# An antibody Fv against a DUF4926 protein

The binder covers a surface where strands bearing hydrophobic side chains lie beside a glutamate-rich loop. That surface belongs to the target, a DUF4926 domain-containing protein from Cyanobacteriota.

Target sequence: MIKPELFDLVELLINLPEAKQFVGSQGTIVECFDNGKYEVEFSNEEGETIALCTLSEKEFIVVWQAKTKTWLSVSERL

Starting Fv: VH: EVQLVESGGGLVQPGGSLRLSCAASGFRFRVDTMHWVRQAPGQGLEWVAYIRVVDGTTSYADSVKGRFTISADTSKNTAYLQMNSLRAEDTAVYYCARTKQYGPNPSIRILFRYWGQGTLVTVSS VL: DIQMTQSPSSLSASVGDRVTITCRASQSIGNYLAWYQQKPGKAPKLLIYSASSLKSGVPSRFSGSRSGTDFTLTISSLQPEDFATYYCQQYNYNYNTYTFGQGTKVEIK

A model of the two together, with the target as the first chain:
């Protein structure tokens, strides 16, 4: 199990209709809170912020790990 | 909304010092990279320095190395440019700007999309 | 530092003209080149990134291209609102610096 870290790219496992983000949407962790929650930034194709969402670890998977600069396989993400 | 407001410009004698401030709002300051870019009267743009706020990493243009220091205060969401040993050629409007330097695609993260309105520094006898 | 040589330094053109501005990098920067438009008294605005990608909301008359270390901004049919100074800028991550060209002032006759 990969612990999410600052600047990791994550993929939603839930829909966030108020933010217009849905299962499979990818965002970047921009804050790791002490309570085990994460702030995730969703950006358009030009890198502009379109949503900021507070998520728990259950609501996403890590798909790209910033510290290693590597994409994770499906088995590594779980 | 993203806002950047520069302040601290003014008239100073050669050899003097000045400190510029860039107050930021509407984004997550701690995770961004803050830049100073200057423009001398009637001249082009010159990048001056950056600071990556999260870890304090800095870089400077050769023209200002050893004289200018960029810093950031996350409690005030403010970046600073300390300018020492000022010269006439440092006369310019100083803009602050932000980039994002994180994620797997740096080609879209390192672009200057958000700029302040600038603050004028005049170095004159 | 990477040098960006931009030309011409100024030009004068009529509405409807095709305008071409060039920028040359002193060494390879890949596609990490942006074009900005700046009007008097205003901060620059991003037009093109990644050498040829048009920023959202920028009119389609603007385009960018690359050949090796030579980069071109083209305005296919100049409009009155396009009078401004244009800058290229390298932002190749590997160089830890960001370098602007000297600018091209476009004046409308």
């Amino acid at each position: 199990m990969i612990k999410p870290e600052l600047f990791d790219l994550v993929e939603l496992l839930i829909n966030l209709p108020e933010a217009k983000q849905f299962v499979g949407s990818q965002g970047t962790i921009v804050e790791c809170f002490d309570n085990g929650k994460y702030e995730v930034e969703f950006s358009n194709e030009e890198g502009e912020t379109i949503a900021l969402c507070t998520l728990s670890e259950k609501e996403f998977i890590v798909v790209w790990q910033a510290k290693t600069k590597t994409w994770l396989s499906v088995s590594e993400r779980l | 909304e993203v806002q950047l407001v520069e302040s601290g410009g003014g008239l100073v004698q050669p050899g003097g010092s000045l400190r510029l401030s860039c107050a930021a709002s509407g984004f997550r300051f701690r995770v961004d990279t803050m830049h100073w870019v200057r423009q001398a009267p009637g001249q082009g743009l010159e990048w001056v320095a950056y600071i990556r706020v999260v870890d304090g990493t800095t870089s400077y243009a050769d023209s200002v190395k050893g004289r200018f220091t960029i810093s950031a205060d996350t409690s005030k969401n403010t970046a600073y440019l300390q300018m020492n040993s000022l010269r006439a050629e440092d006369t310019a409007v100083y803009y602050c700007a932000r980039t994002k330097q994180y994620g797997p695609n740096p080609s879209i993260r390192i672009l200057f999309r958000y700029w302040g309105q600038g603050t004028l520094v005049t170095v004159s006898s | 530092d990477i040098q960006m040589t931009q030309s011409p330094s100024s030009l004068s053109a009529s509405v409807g003209d095709r305008v071409t501005i060039t920028c040359r990098a002193s060494q390879s920067i890949g596609n990490y080149l942006a074009w900005y438009q700046q009007k008097p008294g205003k901060a620059p605005k991003l037009l093109i990134y990644s050498a040829s990608s048009l920023k959202s909301g920028v009119p389609s008359r603007f385009s960018g291209s690359r050949s090796g270390t030579d980069f071109t901004l083209t305005i296919s049919s100049l409009q009155p609102e396009d009078f401004a100074t244009y800058y290229c800028q390298q932002y190749n991550y590997n160089y830890n610096t960001y370098t602007f060209g000297q600018g091209t002032k476009v004046e409308i006759k």

All structures and all shifts in binding come from computation, and no experiment has checked them.

HC and LC mark the binder's heavy and light chains, each numbered sequentially; residues without either label are the target's. Each variant is made from, and compared with, the best design so far, called the baseline.

## The acidic loop and its neighbours

What follows from LC Tyr49 to Asp with LC Leu54 to Met? The framework tyrosine rests against target Glu46, which the leucine only grazes.

Result: Predicted affinity is essentially unchanged, and the baseline stays. Neither new residue holds a contact, and LC Ser56 loses its backbone hydrogen bond to Glu46. A new salt bridge from HC Arg113 to Glu46 may compensate.

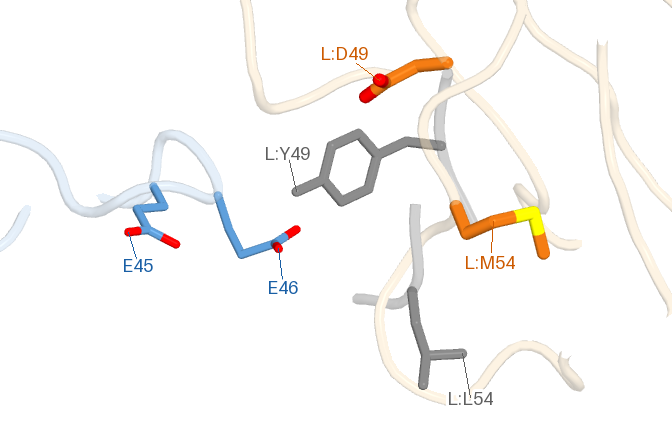
LC Tyr49 to Asp and LC Leu54 to Met near target Glu45 and Glu46, with old side chains gray, new ones orange and target residues blue. In every panel, a dashed line is a polar contact in that particular model; the text follows the consensus of the predictions, so the two can differ.

How does the design respond to HC Pro104 to Ala, HC Arg113 to Thr, LC Lys55 to Glu and LC Ser56 to Lys? The proline lies against target Leu9, Trp64 and Trp71. The arginine contacts Glu46, Gly47 and Glu48, the lysine pairs with Glu48, and the serine's backbone bonds to Glu46.

Result: The combination is predicted to diminish binding and is dropped. No reliable pose emerges. Lost hydrophobic surface and a new acid near Glu48 are both plausible causes.

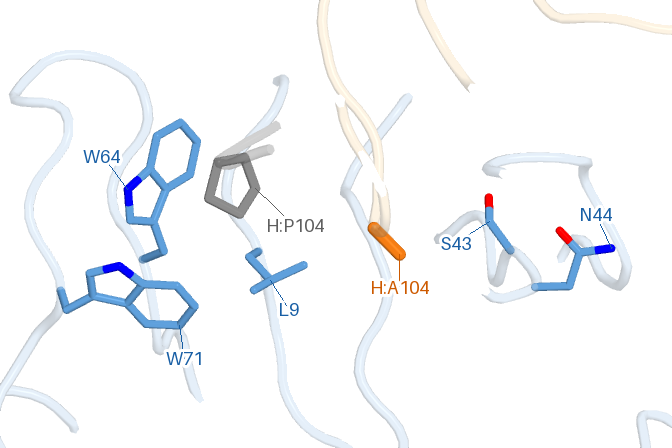
HC Pro104 to Ala, overlaid on the baseline pose, near target Leu9, Trp64 and Trp71.

What about HC Lys100 to Asn with LC Lys55 to Asn? The first lysine forms a salt bridge with target Glu41 and hydrogen bonds to Thr49 and the Gly47 backbone. The second pairs with Glu48.

Result: Predicted affinity is lower, so both lysines stay. The complex cannot be modelled confidently, but short, neutral asparagine could replace neither salt bridge.

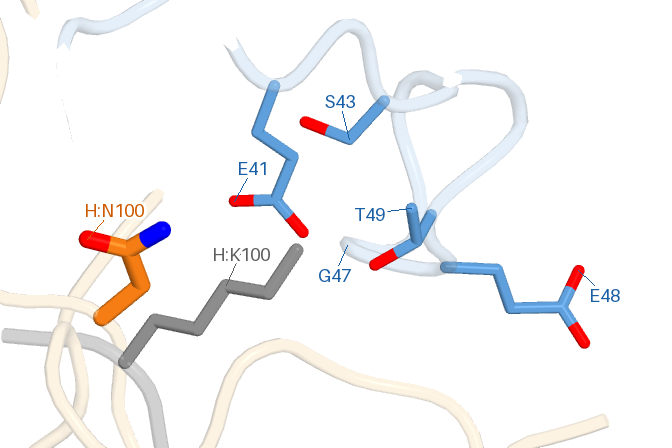
HC Lys100 to Asn near target Glu41, Gly47 and Thr49.

Does HC Ile108 to Gln matter? This CDR-H3 isoleucine leans on target Glu46.

Result: The mutation is expected neither to help nor to hurt, and is not kept. Glutamine merely brushes Ser43 and Gly47, suggesting that the isoleucine's contact contributes little here.

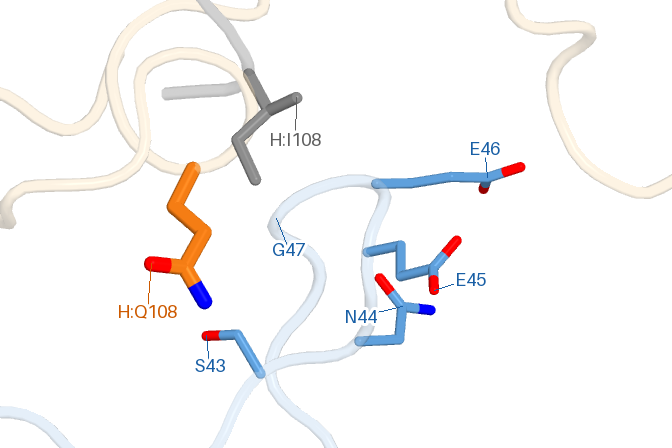
HC Ile108 to Gln beside the target stretch from Ser43 to Gly47.

What happens with HC Arg113 to Lys and LC Tyr49 to Leu? The arginine bonds to the target's Glu46 backbone and lies along Gly47 and Glu48, while the tyrosine touches Glu46.

Result: Predicted binding holds about level, leaving the baseline in place. The lysine forms salt bridges with Glu46 and Glu48, while the leucine has no lasting contact. Retaining a positive charge probably suits this loop.

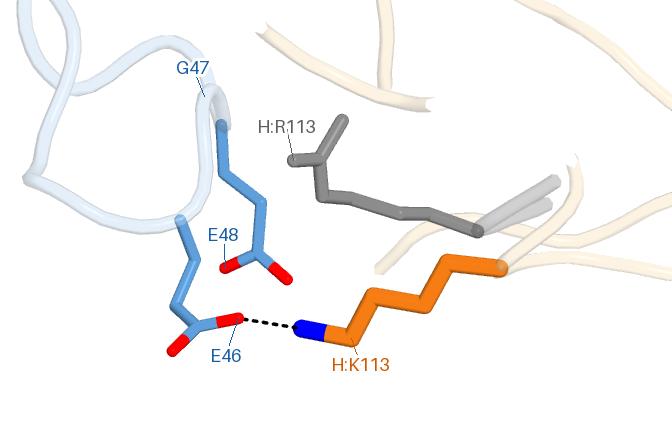
HC Arg113 to Lys near target Glu46, Gly47 and Glu48.

## CDR-H3 and the flanking loops

What is the effect of HC Gly103 to Leu with HC Pro104 to Trp? The glycine skims target Trp64, and the proline sits on Leu9, Trp64 and Trp71.

Result: The pair is predicted to boost binding greatly and enters the baseline. The tryptophan meets the same three residues, while the leucine lightly touches Thr28, Glu41 and Gly47. The larger ring probably buries more hydrophobic surface, although the two mutations cannot be credited separately. HC Arg109 now lies near target Lys69, a like charge.

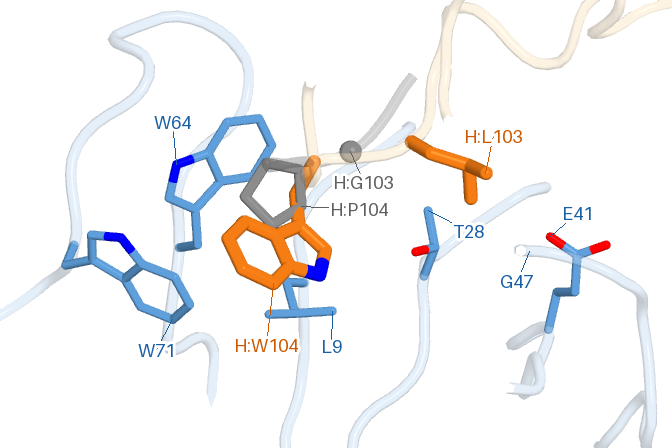
HC Pro104 to Trp and HC Gly103 to Leu near target Leu9, Thr28, Trp64 and Trp71.

How do HC Ile108 to Ser, HC Arg109 to Ser, LC Tyr49 to Phe and LC Lys55 to Phe fare together? The isoleucine and tyrosine contact target Glu46, the arginine is near Lys69, and the lysine now only grazes Glu46 and Glu48.

Result: Predicted affinity is far lower, and none is retained. There is no dependable pose to explain why. Losing packing and positive charge around the acidic loop may outweigh any relief near Lys69.

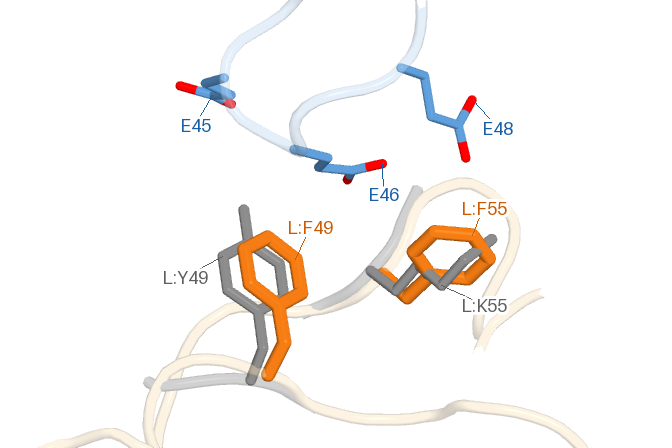
LC Tyr49 to Phe and LC Lys55 to Phe, overlaid on the baseline pose, near target Glu45, Glu46 and Glu48.

What comes of HC Val54 to Tyr, HC Leu103 to Asn, HC Arg113 to Met and HC Tyr114 to His? The valine touches target Phe7, and the arginine bonds to the Glu46 backbone. The leucine has only glancing contacts, as does the tyrosine with Glu48.

Result: This variant is expected to hurt badly and is discarded. The new tyrosine still meets Phe7, but the asparagine and histidine make no stable contact. Methionine lies against Glu46 and Glu48 without arginine's charge or hydrogen bond, one possible source of the loss.

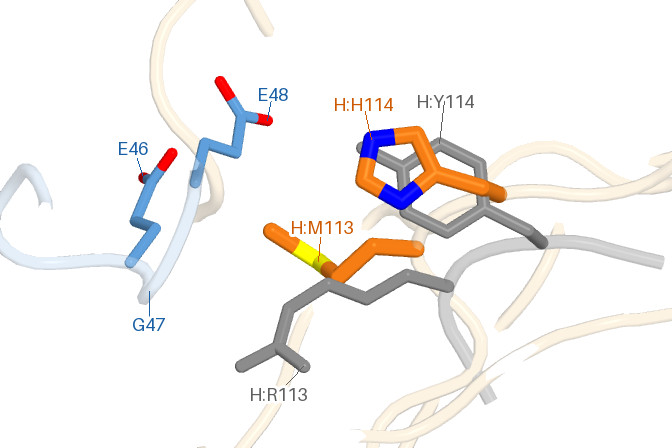
HC Arg113 to Met and HC Tyr114 to His near target Glu46, Gly47 and Glu48.

And HC Arg28 to Thr with HC Tyr102 to Asp? The CDR-H1 arginine lies on target Val30 and Leu52. The tyrosine nestles among Phe7, Thr28, Val30 and Glu41, hydrogen bonding to the last.

Result: These mutations are predicted to diminish binding sharply, so the baseline stands. No trustworthy pose is found. Aspartate would remove the ring and put a negative charge beside Glu41, though losing the arginine may also count.

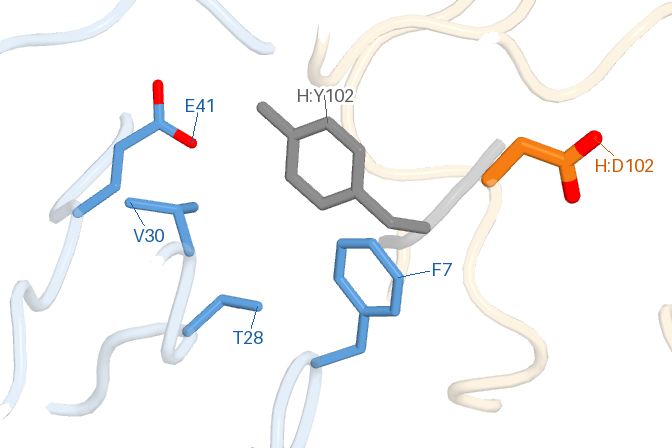
HC Tyr102 to Asp near target Phe7, Thr28, Val30 and Glu41.

What does HC Arg109 to Phe do alone? The arginine sits close to the positive charge of target Lys69.

Result: Predicted affinity is much higher, and this becomes the baseline. Phenylalanine settles against Ser43 and Gly47, apparently trading repulsion for packing; glycine's exposed backbone can accommodate a flat ring. HC Gln101 now reaches Phe7 and HC Leu103 packs against Trp64, while HC Trp104 leaves Trp71 and hydrogen bonds to Thr28.

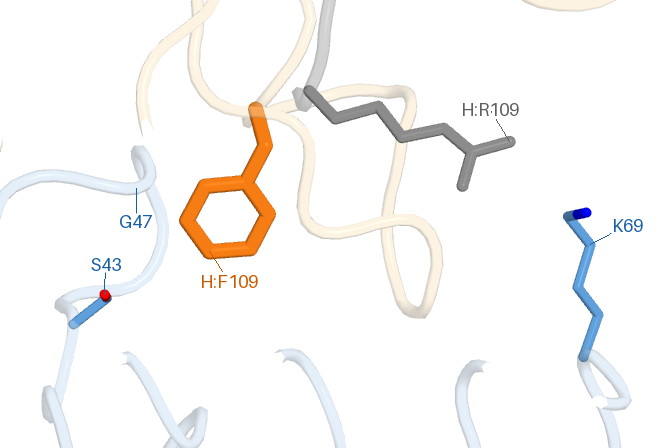
HC Arg109 to Phe near target Ser43, Gly47 and Lys69.

## The light-chain edge

How much does LC Tyr49 to Asn change? In this baseline the tyrosine only skims target Glu45 and Glu46.

Result: The mutation is expected to hurt considerably, and tyrosine stays. Asparagine makes no lasting contact, and both HC Gln101 and HC Tyr102 lose their packing on Phe7, hinting at a shifted pose. Local contacts do not explain the loss, especially as variants carrying aspartate or leucine here were neutral in the starting design.

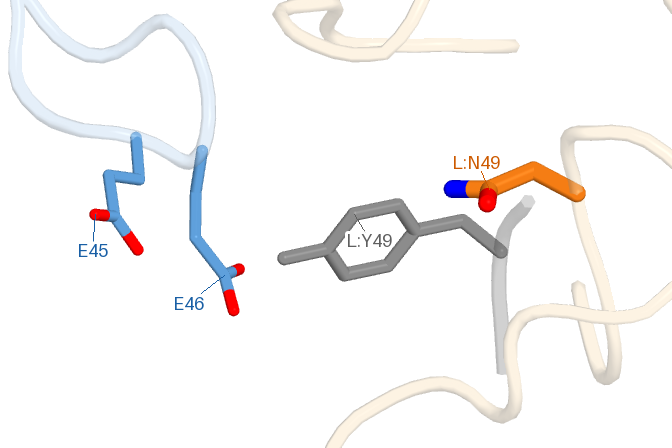
LC Tyr49 to Asn near target Glu45 and Glu46.

## The hydrophobic strands and their rim

What results from HC Val54 to Phe, HC Leu103 to Gly, HC Ile108 to Ser and LC Ser56 to Asn? The valine touches target Phe7, the leucine Trp64 and Lys69, and the isoleucine Glu46 and Gly47. The serine's backbone bonds to Glu46.

Result: Predicted affinity is far lower, and the variant is set aside. Phenylalanine reaches Leu6 as well as Phe7, and asparagine keeps the backbone bond. However, the glycine and new serine give up their predecessors' packing, and HC Trp104 loses its bond to Thr28. A looser CDR-H3 fit may be responsible.

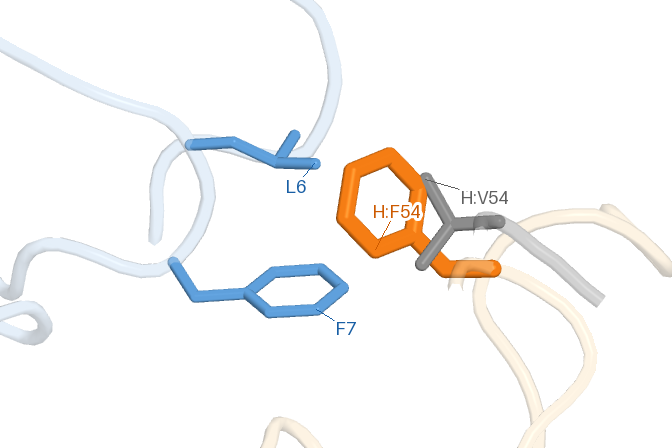
HC Val54 to Phe near target Leu6 and Phe7.

How about HC Leu103 to Phe with HC Tyr114 to Glu? The leucine spans target Trp64 and Lys69, and the tyrosine just reaches Glu48.

Result: The pair is predicted to diminish binding and is not adopted. Phenylalanine keeps only the Trp64 contact, and glutamate finds no partner. Either reduced packing or extra negative charge near the acidic loop could be the cost.

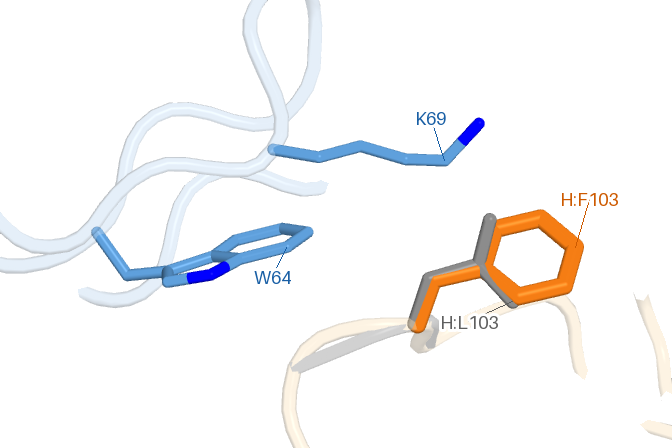
HC Leu103 to Phe near target Trp64 and Lys69.

What follows from HC Val31 to Ile, HC Arg52 to Lys, HC Ile110 to Leu and LC Lys55 to Leu? The valine rests on target Phe7 and Val30, and the lysine grazes Glu46. The other two have no regular contact.

Result: Together they are expected to help, and all four join the baseline. The longer isoleucine adds Leu6, while the other three positions gain no contacts. HC Arg113 gains a salt bridge with Glu48, and LC Ser56 another hydrogen bond to Glu46. Fuller packing and these polar links may share the credit.

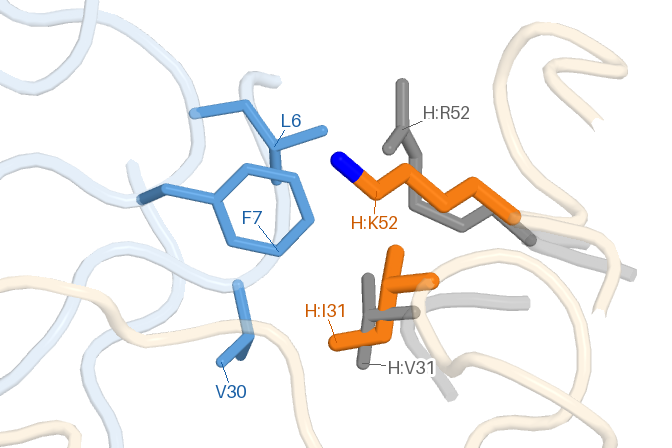
HC Val31 to Ile and HC Arg52 to Lys, shown with target Leu6, Phe7 and Val30.

What is the effect of HC Ile31 to Val, HC Trp104 to Phe, LC Ser53 to Thr and LC Leu55 to Lys? The isoleucine covers target Leu6, Phe7 and Val30. The tryptophan contacts Leu9 and Trp64 and bonds to Thr28. The serine is unengaged, and the leucine brushes Glu46.

Result: Predicted affinity is lower, so the baseline holds. Valine keeps the isoleucine's partners, so reaching Leu6 does not require the longer side chain. Phenylalanine keeps Leu9 and Trp64 but lacks the ring NH to bond with Thr28. That loss may matter, as may the disappearance of the two polar links just gained.

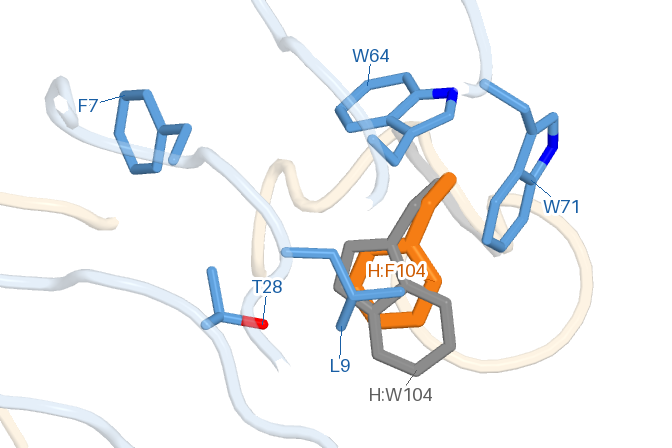
HC Trp104 to Phe near target Leu9, Thr28 and Trp64.

## The site between Phe7 and Glu41

How does the design take HC Ile31 to Val, HC Tyr102 to Gly, HC Leu103 to Met and HC Phe109 to Leu? The isoleucine and tyrosine share target Phe7 and Val30, with the tyrosine also bonding to Glu41. The leucine contacts Trp64 and Lys69, and the phenylalanine Ser43 and Gly47.

Result: The set is expected to hurt severely and is dropped. No convincing pose forms. Removing the tyrosine's whole side chain is a likely contributor, though it is not isolated.

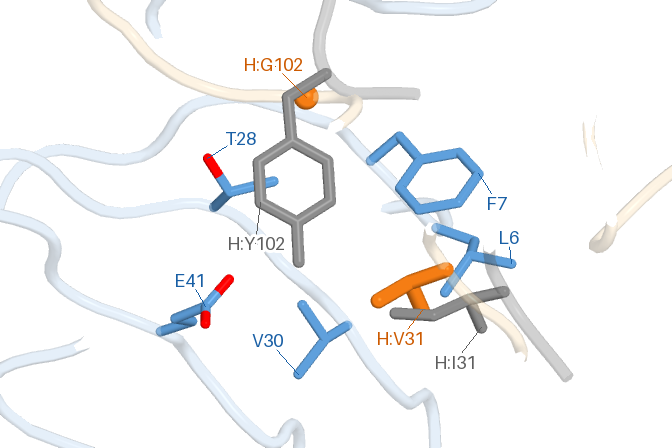
HC Tyr102 to Gly and HC Ile31 to Val near target Leu6, Phe7, Val30 and Glu41.

What happens with HC Arg30 to Leu and HC Tyr102 to Leu? The arginine skims target Val30, while the tyrosine lies against Phe7, Thr28 and Val30 and bonds to Glu41.

Result: Predicted affinity is much lower, and neither is kept. HC Leu30 packs against Val30, but HC Leu102 holds no contact. Hydrophobicity alone seems insufficient where tyrosine supplies both a ring and a hydroxyl.

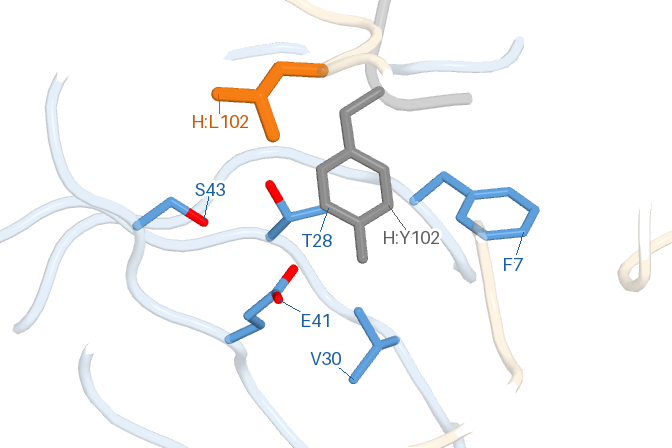
HC Tyr102 to Leu near target Phe7, Thr28, Val30 and Glu41.

## The whole interface

The best design carries HC Val31 to Ile, Arg52 to Lys, Gly103 to Leu, Pro104 to Trp, Arg109 to Phe and Ile110 to Leu, plus LC Lys55 to Leu. Its interface is confidently modelled, and its predicted affinity is far higher than at the start.

Final Fv: VH: EVQLVESGGGLVQPGGSLRLSCAASGFRFRIDTMHWVRQAPGQGLEWVAYIKVVDGTTSYADSVKGRFTISADTSKNTAYLQMNSLRAEDTAVYYCARTKQYLWNPSIFLLFRYWGQGTLVTVSS VL: DIQMTQSPSSLSASVGDRVTITCRASQSIGNYLAWYQQKPGKAPKLLIYSASSLLSGVPSRFSGSRSGTDFTLTISSLQPEDFATYYCQQYNYNYNTYTFGQGTKVEIK

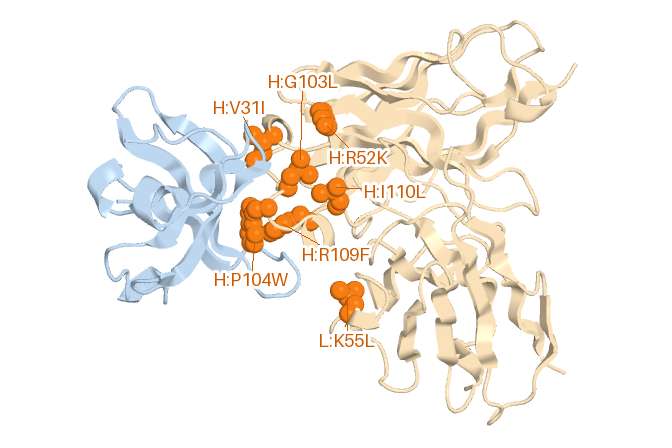
The final complex, with the target pale blue, the binder pale orange and side chains that differ from the start as orange spheres.

The predictions favor large hydrophobic side chains in CDR-H3: tryptophan at HC 104 against target Leu9 and Trp64, leucine at HC 103 against Trp64 and Lys69, and phenylalanine at HC 109 against Ser43 and Gly47. Every variant replacing HC Tyr102 fares much worse, though always with other mutations. Beside it, an aliphatic side chain at HC 31 covers Leu6, Phe7 and Val30.

They also favor keeping positive charges at the target's glutamates: HC Arg28 at Glu31 and Glu39, HC Lys100 at Glu41, and a basic residue at HC 113 by Glu46 and Glu48. LC Ser56 bonds to Glu46, and LC Tyr49 is worth retaining despite its modest contact. The predictions argue against a positive charge at HC 109 near Lys69 and, less directly, against shrinking the CDR-H3 contacts or adding acids beside Glu41 and Glu48.